# Reading a Nanobody Interface on YciH, One Substitution at a Time

The target is the stress response translation initiation inhibitor YciH from Candidatus Thermoplasmatota; the sequence shown may be a single domain of it. The binder is a nanobody, which meets its target mainly through three loops, CDR1, CDR2 and CDR3.

Target sequence: MFIKIYVDVRRYGKKVTIIDGFDPKLVDLEEIAKMLKKKVAAGGTVKNGRIEIQGDHREKIAKILEDMGYTVEVL

Starting nanobody: EVQLQASGGGLVQAGGSLRLSCAASRSFDDDTTFGWYRQAPGKQRELVASIIGSVFKFYPDSVKGRFAISRDNAENTVYLQMNSLKPEDTAVYYCNTSKNRRKQFWGQGTQVTVSS

Predicted starting complex, target first:
Amino acid sequence: MFIKIYVDVRRYGKKVTIIDGFDPKLVDLEEIAKMLKKKVAAGGTVKNGRIEIQGDHREKIAKILEDMGYTVEVL
Amino acid sequence: EVQLQASGGGLVQAGGSLRLSCAASRSFDDDTTFGWYRQAPGKQRELVASIIGSVFKFYPDSVKGRFAISRDNAENTVYLQMNSLKPEDTAVYYCNTSKNRRKQFWGQGTQVTVSS
């Protein structure tokens, strides 16, 4: 039930927000990613069972998921 | 602010089902989080289901697999299907949005009583 949100620093210093901990057997990661991309007005994708959102959106995404009832750890 | 009215409660035997409705005063947008909550006498109000959009849902372990939240944008209504009801599900049930969680916006709720 723990969702982890952290930033990965990629080439040229670009930040990507990683959302990890959803079970793809229980949820549709592509639909969750689509909703999150809309809420933070950023690009992103699903990769290796994790949601990747361009930029640093840790605080806003954590708030959204906590409001839904998920337990979230921001790293 | 969206005004929300819960209905559909009643008395049901254990193992039975009920469907609660939550009517909204205006149309939902896609990013509104709706939740169903319950409060039994002497207990704190607890979340039992939430939804963003049509597919992104959450359930605590106490009701997972038994309760199902859904929304009908054409009727501005959010539903809670409650199956396999247990006496511990007895409570007043409320619906709300993430924007209305302050106490003054909770409304009256609907009583669900599950007899053994």
């Amino acid at each position: 039930m723990f969702i982890k949100i952290y930033v990965d620093v990629r080439r040229y210093g670009k930040k990507v927000t990683i959302i990890d901990g959803f079970d793809p057997k229980l949820v549709d990661l592509e639909e969750i990613a689509k909703m999150l991309k809309k809420k933070v007005a950023a690009g992103g994708t699903v990769k290796n069972g994790r949601i990747e959102i361009q930029g640093d959106h840790r605080e806003k995404i954590a708030k959204i998921l906590e409001d839904m009832g998920y337990t979230v750890e921001v790293l | 602010e969206v005004q929300l009215q819960a209905s559909g409660g009643g008395l049901v035997q254990a193992g039975g089902s009920l469907r609660l409705s939550c009517a909204a005063s205006r149309s939902f947008d896609d990013d509104t989080t709706f939740g169903w909550y319950r409060q039994a006498p002497g207990k704190q109000r607890e979340l039992v289901a939430s939804i963003i959009g049509s597919v992104f849902k959450f359930y605590p372990d106490s009701v997972k697999g038994r309760f199902a939240i859904s929304r009908d944008n054409a009727e501005n209504t959010v539903y809670l299907q409650m199956n396999s009801l247990k006496p511990e599900d007895t409570a007043v049930y409320y619906c709300n949005t993430s924007k209305n969680r302050r106490k003054q916006f909770w409304g009256q709720g609907t009583q669900v009583t599950v007899s053994s």

Residues are numbered sequentially along each chain as shown. The target's site consists of two helical stretches and nearby loops. Met35, Ile32, Ile64, Leu65 and Met68 offer nonpolar surface, joined by Phe22 and Tyr70 from loops. Around them lie charges: Lys38, Lys39 and Lys63 are positive, Glu31 and Asp67 negative.

Structures and binding effects alike are computed here; they are plausible, but nobody has measured them.

The parent sequence is the best design so far, and each variant is compared with it.

## Lys57Trp/Arg101Lys

What happens when CDR2 Lys57 becomes tryptophan while CDR3 Arg101 becomes lysine?

The variant is strongly disfavored by the calculation, so the parent sequence stands. In the parent, the binder's Lys57 makes a backbone hydrogen bond to target Tyr70, and Arg101 forms a salt bridge with target Asp67. The model finds no reliable placement for the variant, so its contacts can't be read. Lysine keeps the positive charge of arginine, so charge alone does not account for the result, and the pair leaves open which substitution matters more.

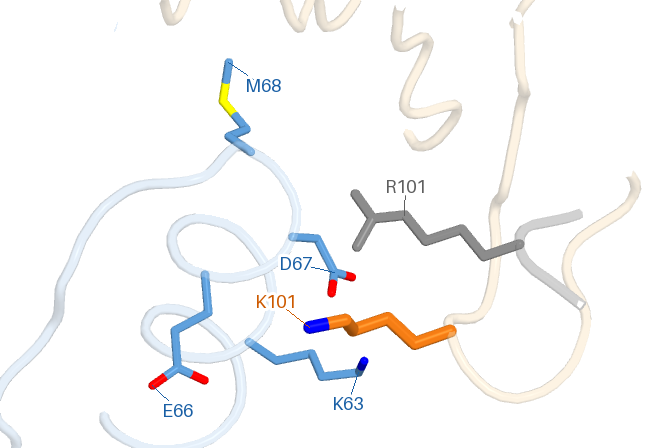
Close-up of Arg101Lys, with the variant laid onto the earlier design's pose: old side chain gray, new one orange, and target residues Lys63, Glu66, Asp67 and Met68 blue. These views use one predicted model apiece and draw its polar contacts as dashes; only those that persist from model to model count as bonds in the text.

## Ile52Leu

Does it matter which of two similar nonpolar side chains sits at CDR2 position 52?

Apparently so: with leucine, the nanobody is a better predicted binder, and Ile52Leu joins the parent sequence. Ile52 packs against target Met35, Lys39 and Met68; Leu52 keeps the two methionines but not Lys39. Both side chains are nonpolar and equal in size, and the contact list shrinks, so the contacts do not explain the gain.

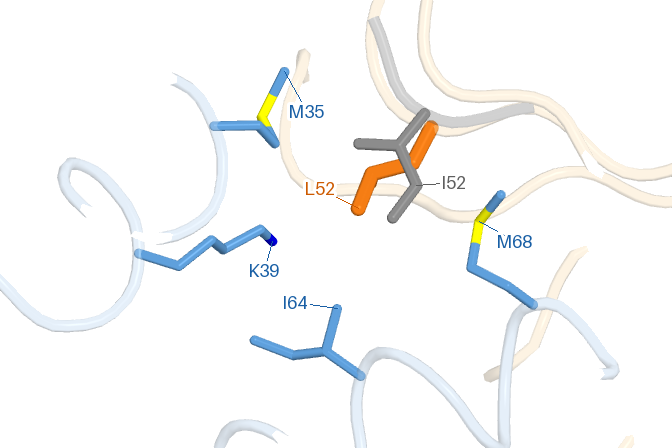
Close-up of Ile52Leu with target residues Met35, Lys39, Ile64 and Met68.

## Phe58Asn

Can a small polar side chain stand in for the aromatic ring at CDR2 position 58?

The calculation disfavors this variant, and Phe58 is retained. Phe58 lies against target Met68, Gly69 and Tyr70. Asn58 still touches Tyr70, and its side chain hydrogen-bonds to the backbone of Met68. Elsewhere, the backbone hydrogen bonds from Asp31 to Lys39 and from Lys57 to Tyr70 disappear, while Asp30 gains one to Lys39. A likely reason for the loss is that asparagine offers much less nonpolar surface than phenylalanine.

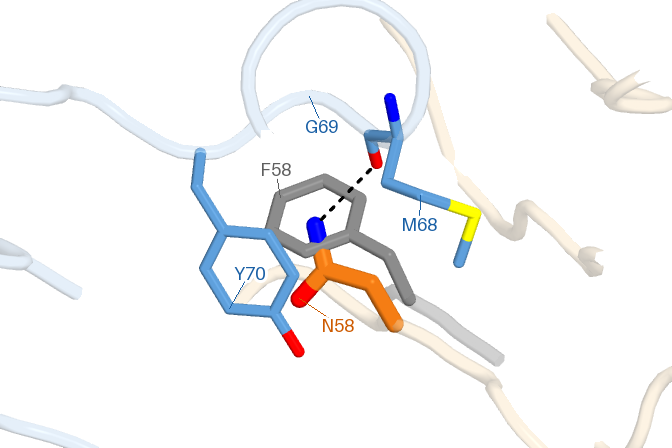
Close-up of Phe58Asn with target residues Met68, Gly69 and Tyr70.

## Thr33Ile

How does CDR1 respond when Thr33 is exchanged for the more nonpolar isoleucine?

This variant is favored by the calculation and becomes the new parent sequence. Both side chains pack against the same target residue, Met68, so the partner is unchanged and only the character of the contact differs. Isoleucine probably suits the nonpolar methionine better than threonine, which carries a polar hydroxyl.

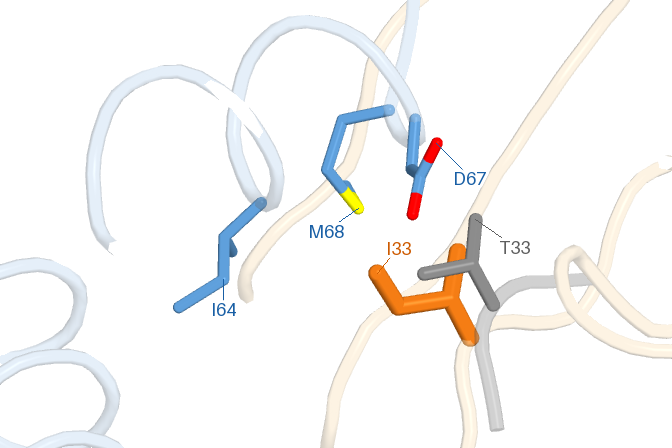
Close-up of Thr33Ile with target residues Ile64, Asp67 and Met68.

## Ser98Ala

Is the hydroxyl of CDR3 Ser98 worth keeping?

The calculation is indifferent: the variant ranks about level with the parent sequence, which is left unchanged. Ser98 packs against target Asp67, and Ala98 does the same. No hydrogen bond is seen from the serine, so removing its hydroxyl plausibly costs little.

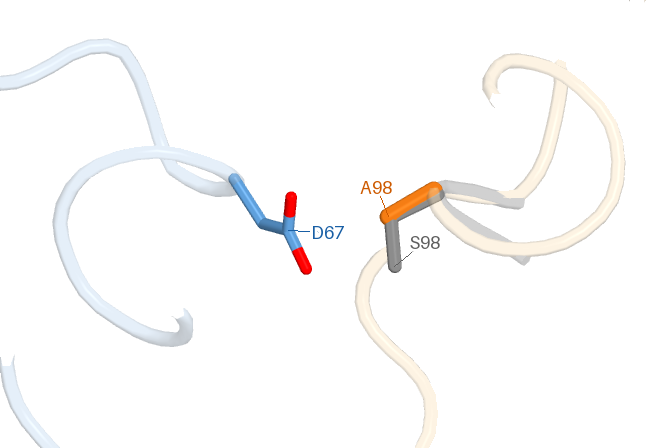
Close-up of Ser98Ala with target residue Asp67.

## Ser50Asn/Ser98Ala

What if the same alanine at position 98 is combined with asparagine at CDR2 position 50?

Together they make a much poorer predicted binder, and neither is carried forward. The side chain of Ser50 hydrogen-bonds to the backbone of target Met68; Asn50 does so too, and adds a bond to the backbone of Asp67. Yet Ala98 no longer holds a steady contact, and the binder's Arg102 loses both its packing on Lys63 and its salt bridge with Asp67. Since Ser98Ala alone is neutral, suspicion falls on Asn50, or on the combination. The added hydrogen bond evidently does not compensate.

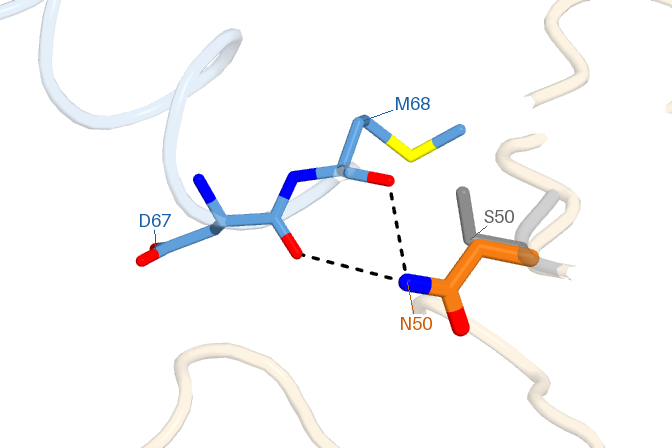
Close-up of Ser50Asn with target residues Asp67 and Met68.

## Gly53Arg

Could a long, positively charged side chain at CDR2 position 53 find something useful to do?

Not by this calculation, which disfavors the variant; glycine remains. Gly53 has only a marginal contact with target Met35. Arg53 packs on Met35 and Lys38, and the binder's Phe56 also reaches Met35. The extra contact comes at a price, though: arginine and Lys38 are both positive, and their repulsion probably contributes to the loss.

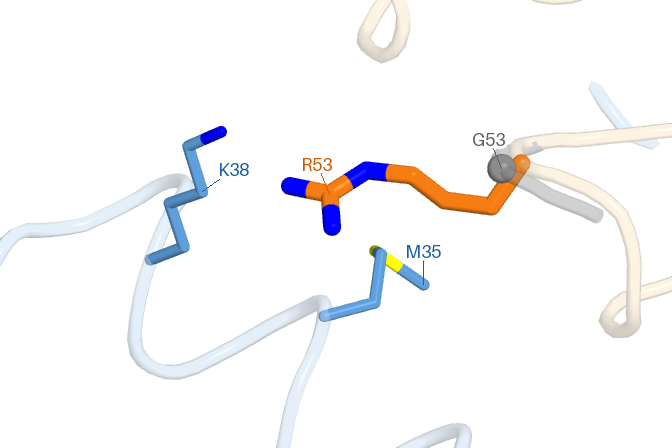
Close-up of Gly53Arg with target residues Met35 and Lys38.

## Ser50Asp

Would an acidic side chain be accepted at position 50?

Aspartate here is strongly disfavored by the calculation, and Ser50 stays. The parent's serine packs on target Met68 and hydrogen-bonds to its backbone. With Asp50, the prediction does not settle on a trustworthy pose, so no replacement contacts can be described. One possible reason is size, since aspartate is larger than serine, as is the asparagine tried earlier.

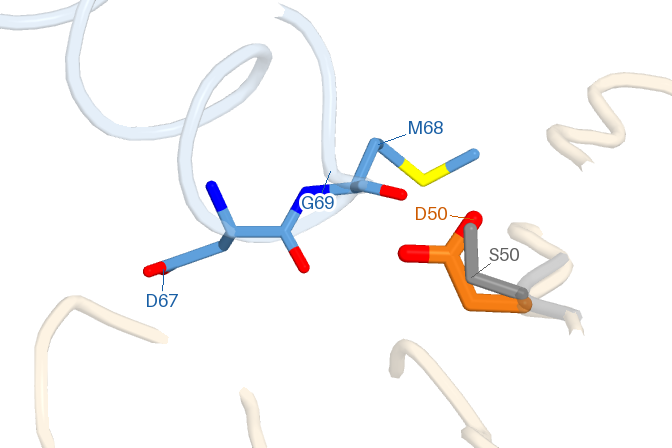
Close-up of Ser50Asp, with the variant laid onto the earlier design's pose, and target residues Asp67, Met68 and Gly69.

## Phe58Tyr/Ser98Phe

What does the model make of a tyrosine at position 58 paired with a phenylalanine at position 98?

The double variant is a much poorer predicted binder, and the parent sequence keeps both original residues. Tyr58 looks sound locally: it holds the packing on target Met68, Gly69 and Tyr70, and its side chain adds a hydrogen bond to the backbone of Gly69. Phe98 still packs on Asp67. But Arg102 nearby in CDR3 loses its contacts with Lys63 and Asp67, salt bridge included. The bulk of Phe98 may be what disturbs it, though the two substitutions are not separated.

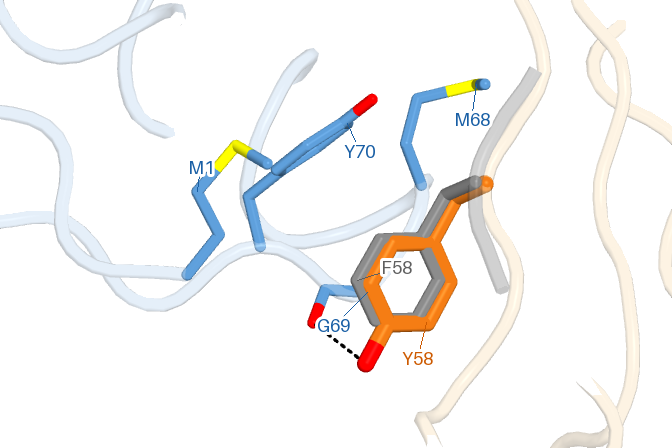
Close-up of Phe58Tyr with target residues Met1, Met68, Gly69 and Tyr70.

## Leu52Tyr

Position 52 now holds leucine; would a larger aromatic residue do better?

Tyrosine gives a poorer predicted binder, so Leu52 is kept. Leu52 packs on target Met35 and Met68, and Tyr52 adds Ile64 to these. Meanwhile, Arg102 loses its packing on Lys63 and its salt bridge with Asp67, and Asp31 trades a backbone hydrogen bond to Lys39 for a salt bridge with it. Tyrosine's size may be the trouble, with its added contact outweighed by losses elsewhere.

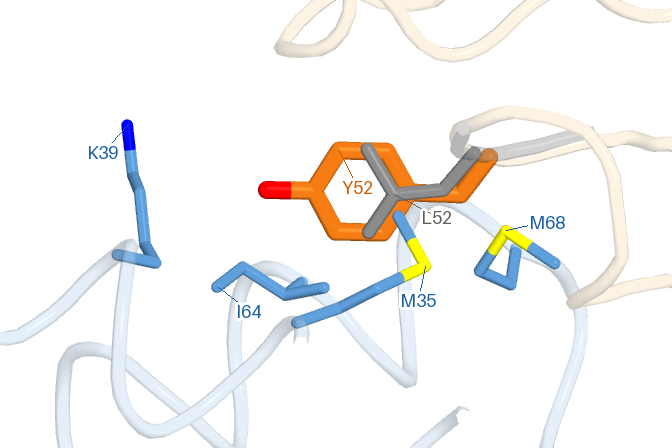
Close-up of Leu52Tyr with target residues Met35, Lys39, Ile64 and Met68.

## Gly53Pro

Can the glycine at position 53 be replaced by proline?

The calculation comes down heavily against it, and Gly53 remains in the parent sequence. Glycine's own contact, with target Met35, is slight, so little direct binding is at stake. The variant has no dependable predicted pose to inspect. Proline is larger and far less flexible than glycine, which may not suit this part of CDR2.

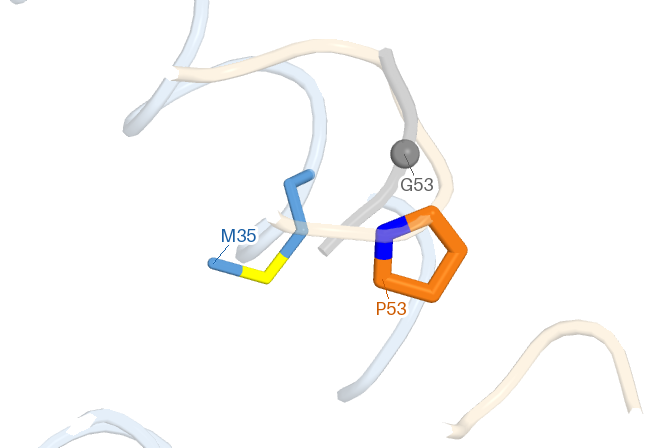
Close-up of Gly53Pro with target residue Met35.

## Gly53Phe

And if position 53 receives a large aromatic ring instead?

That variant, too, is strongly disfavored by the calculation, and is not carried forward. Phe53 gains plenty of contact, packing on target Met35, Lys38 and Lys39, where glycine scarcely reached Met35. Its neighbors shift, however: Leu52 loses Met35, and Val55 leaves Glu31 for Met35. The likeliest reading is that the bulky ring takes space that Leu52 had been using.

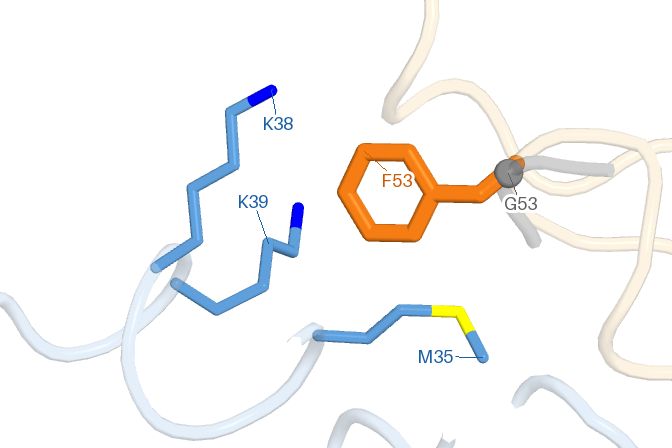
Close-up of Gly53Phe with target residues Met35, Lys38 and Lys39.

## Asp30Glu/Phe56Met

How do a longer acid at CDR1 position 30 and a flexible nonpolar side chain at CDR2 position 56 fare together?

They yield a poorer predicted binder, and both original residues stay. Glu30 preserves the salt bridge that Asp30 makes with target Lys38. The visible change is at position 56: Phe56 packs on Phe22, Ile32, Leu65, Met68 and Tyr70, whereas Met56 retains only Met68. Loss of the aromatic ring's broad contact is a reasonable suspect, but the pair does not prove it.

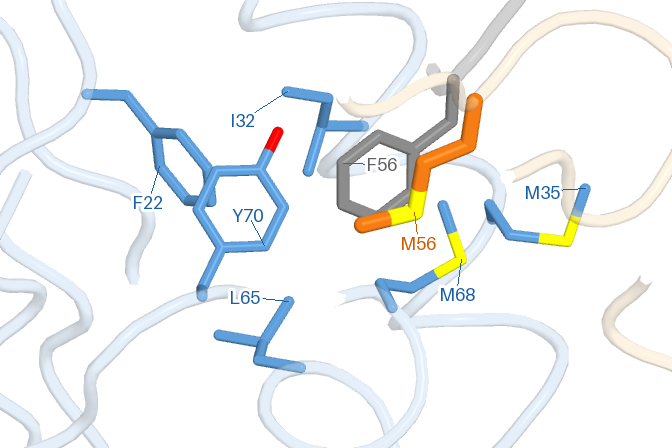
Close-up of Phe56Met with target residues Phe22, Ile32, Met35, Leu65, Met68 and Tyr70.

## Phe56Arg

What if position 56 carries a positive charge?

Arginine makes a much poorer predicted binder, and Phe56 is retained. The phenylalanine it replaces sits among the target's Phe22, Ile32, Leu65, Met68 and Tyr70, while the variant's own pose is too uncertain to interpret. A charged side chain is probably a poor match for such largely nonpolar surroundings.

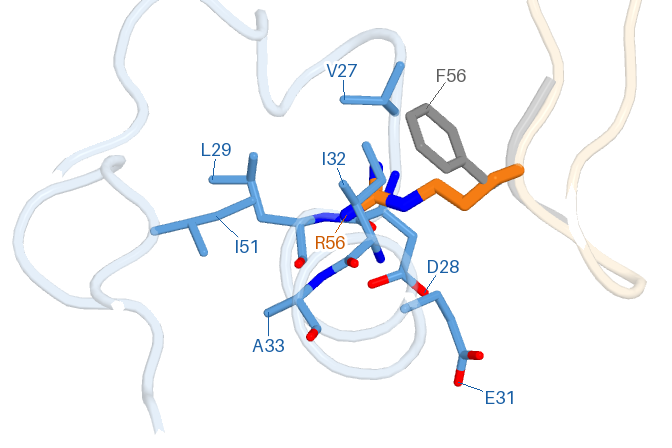
Close-up of Phe56Arg, with the variant laid onto the earlier design's pose, and target residues Val27, Asp28, Leu29, Glu31, Ile32, Ala33 and Ile51.

## Ser50Arg

Position 50 lies near the target's acidic Asp67; does a basic residue work there?

The variant is strongly disfavored by the calculation, leaving Ser50 in place. Arg50 still packs on target Met68, but its side chain hydrogen-bonds to the backbone of Asp67 instead of that of Met68. Around it, Ser98 loses Asp67, and Asp31 gives up its backbone hydrogen bond to Lys39 for a salt bridge. Size again offers a consistent explanation: arginine, like asparagine and aspartate, is larger than serine.

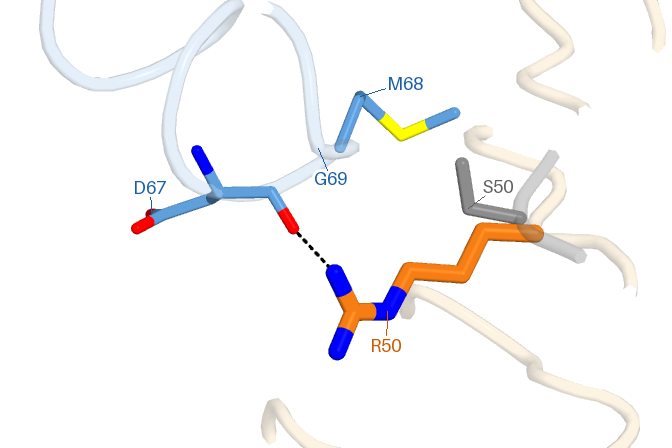
Close-up of Ser50Arg with target residues Asp67, Met68 and Gly69.

## Asp31Thr/Val55Ala

What is the effect of removing the charge at CDR1 position 31 while trimming CDR2 Val55 to alanine?

The pair is favored by the calculation, and both substitutions enter the parent sequence. Thr31 keeps the backbone hydrogen bond to target Lys39 and packs on Lys38 as well as Lys39. Ala55 still packs on Glu31, as valine did. The interface is thus preserved with a neutral residue beside the lysines and a smaller one beside the glutamate. The contacts do not show which substitution brings the gain.

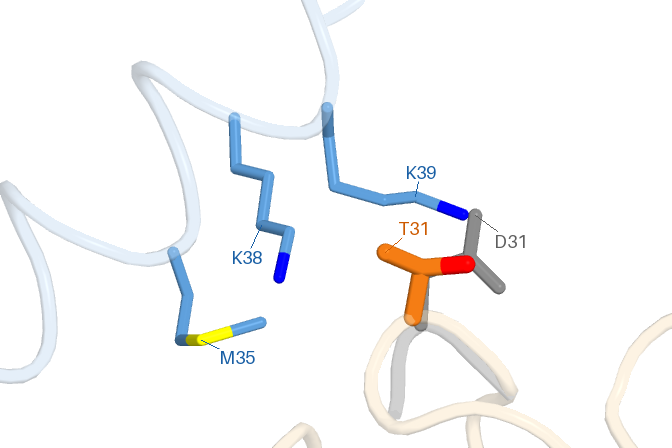
Close-up of Asp31Thr with target residues Met35, Lys38 and Lys39.

## Asp30Glu/Gly53Ser

Does a longer acid at position 30 combine well with a modest side chain at position 53?

It does not: this is a poorer predicted binder, and the parent sequence is unchanged. Glu30 keeps the salt bridge with target Lys38 and packs on it too. Ser53 packs on Met35, and Ile33 gains Ile64, while Leu52 loses Lys39. These small shifts hardly explain the result, and the fault cannot be assigned to either substitution.

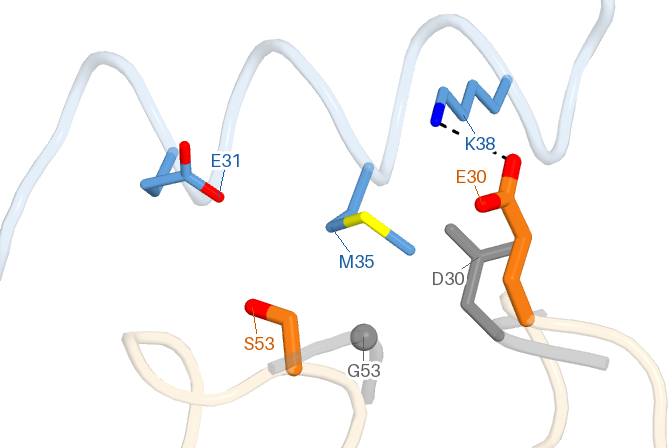
Close-up of Asp30Glu/Gly53Ser with target residues Glu31, Met35 and Lys38.

## Leu52Ile

With the rest of the interface altered, would isoleucine now be welcome back at position 52?

The calculation disfavors the return, and Leu52 stays. Either residue packs on target Met35, Lys39 and Met68, so the contact lists are identical and give no reason. What can be said is that the preference for leucine appears in both directions of the exchange, in two different parent sequences.

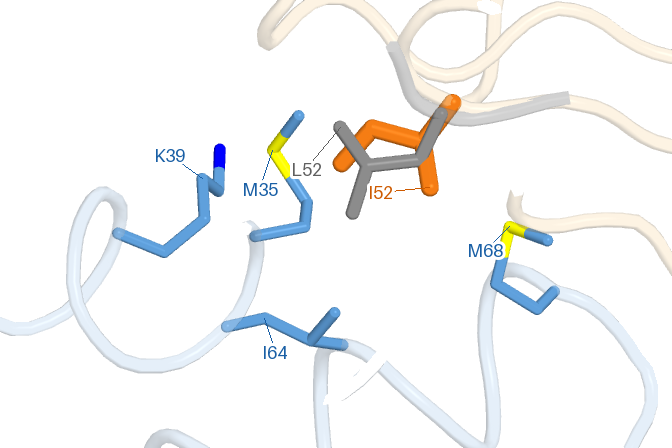
Close-up of Leu52Ile with target residues Met35, Lys39, Ile64 and Met68.

## Leu52Phe/Arg102Tyr

What follows when position 52 becomes phenylalanine and CDR3 Arg102 becomes tyrosine?

The result is a poorer predicted binder, and neither substitution is adopted. Phe52 keeps Leu52's contacts with target Met35, Lys39 and Met68 and adds Ile64. Arg102 packs on Lys63, despite their like charges, and forms a salt bridge with Asp67; Tyr102 has only faint contact with either. The backbone hydrogen bond from Lys57 to Tyr70 is also lost. Tyrosine lacks the positive charge to pair with Asp67, a probable part of the cost, though Phe52 may share the blame.

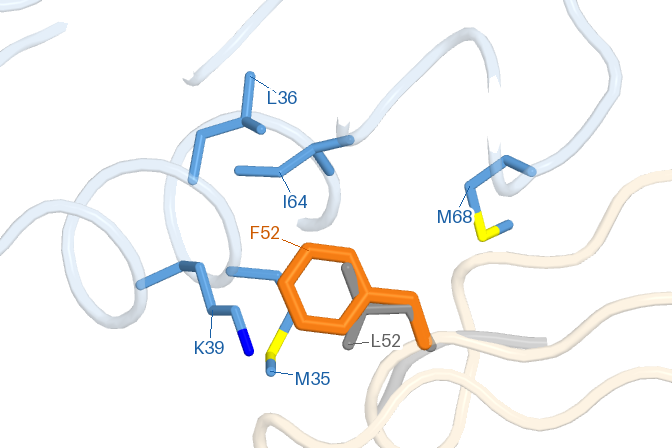
Close-up of Leu52Phe with target residues Met35, Leu36, Lys39, Ile64 and Met68.

## The Best Design

The overall best is the parent sequence as it now stands, with Asp31Thr, Thr33Ile, Ile52Leu and Val55Ala relative to the start. It is a far better predicted binder than the starting nanobody, and its modelled interface is confident.

Final nanobody: EVQLQASGGGLVQAGGSLRLSCAASRSFDDTTIFGWYRQAPGKQRELVASILGSAFKFYPDSVKGRFAISRDNAENTVYLQMNSLKPEDTAVYYCNTSKNRRKQFWGQGTQVTVSS

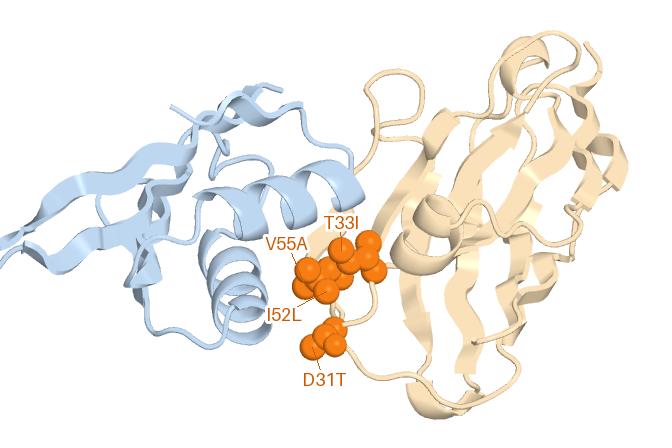
The whole final complex, with the target pale blue, the binder pale orange, and the side chains that differ from the start as orange spheres.

## What This Target Wants from a Binder

The predictions favor a nonpolar center. Phe56 covers the target's Phe22, Ile32, Leu65, Met68 and Tyr70; arginine fails there, and methionine does worse in a pair. Phe58 is preferred to asparagine, while tyrosine remains unresolved because it was tried only alongside Ser98Phe. Position 33 favors isoleucine over threonine against Met68. Position 52 favors leucine over isoleucine and tyrosine, and probably over phenylalanine, which was tested only in a pair.

Some places call for restraint. At position 50, small serine outranks aspartate and arginine, and asparagine also loses in company with a substitution that is neutral alone. At position 53, glycine beats arginine, proline and phenylalanine; serine loses too, but in a pair. More contact there does not mean stronger predicted binding. Position 98 accepts serine or alanine, and a bulky phenylalanine looks risky.

Charges belong at the edges. An acid at position 30 faces Lys38, with aspartate the safer choice, as glutamate appears only in losing pairs. Arg101 and Arg102 both pair with Asp67 and are best kept, though neither was replaced on its own. Threonine at 31 and alanine at 55 are favored together, their separate shares unknown. What to avoid, then, is bulk at positions 50 and 53, charge at position 56, and any change that costs Arg102 its hold on Asp67.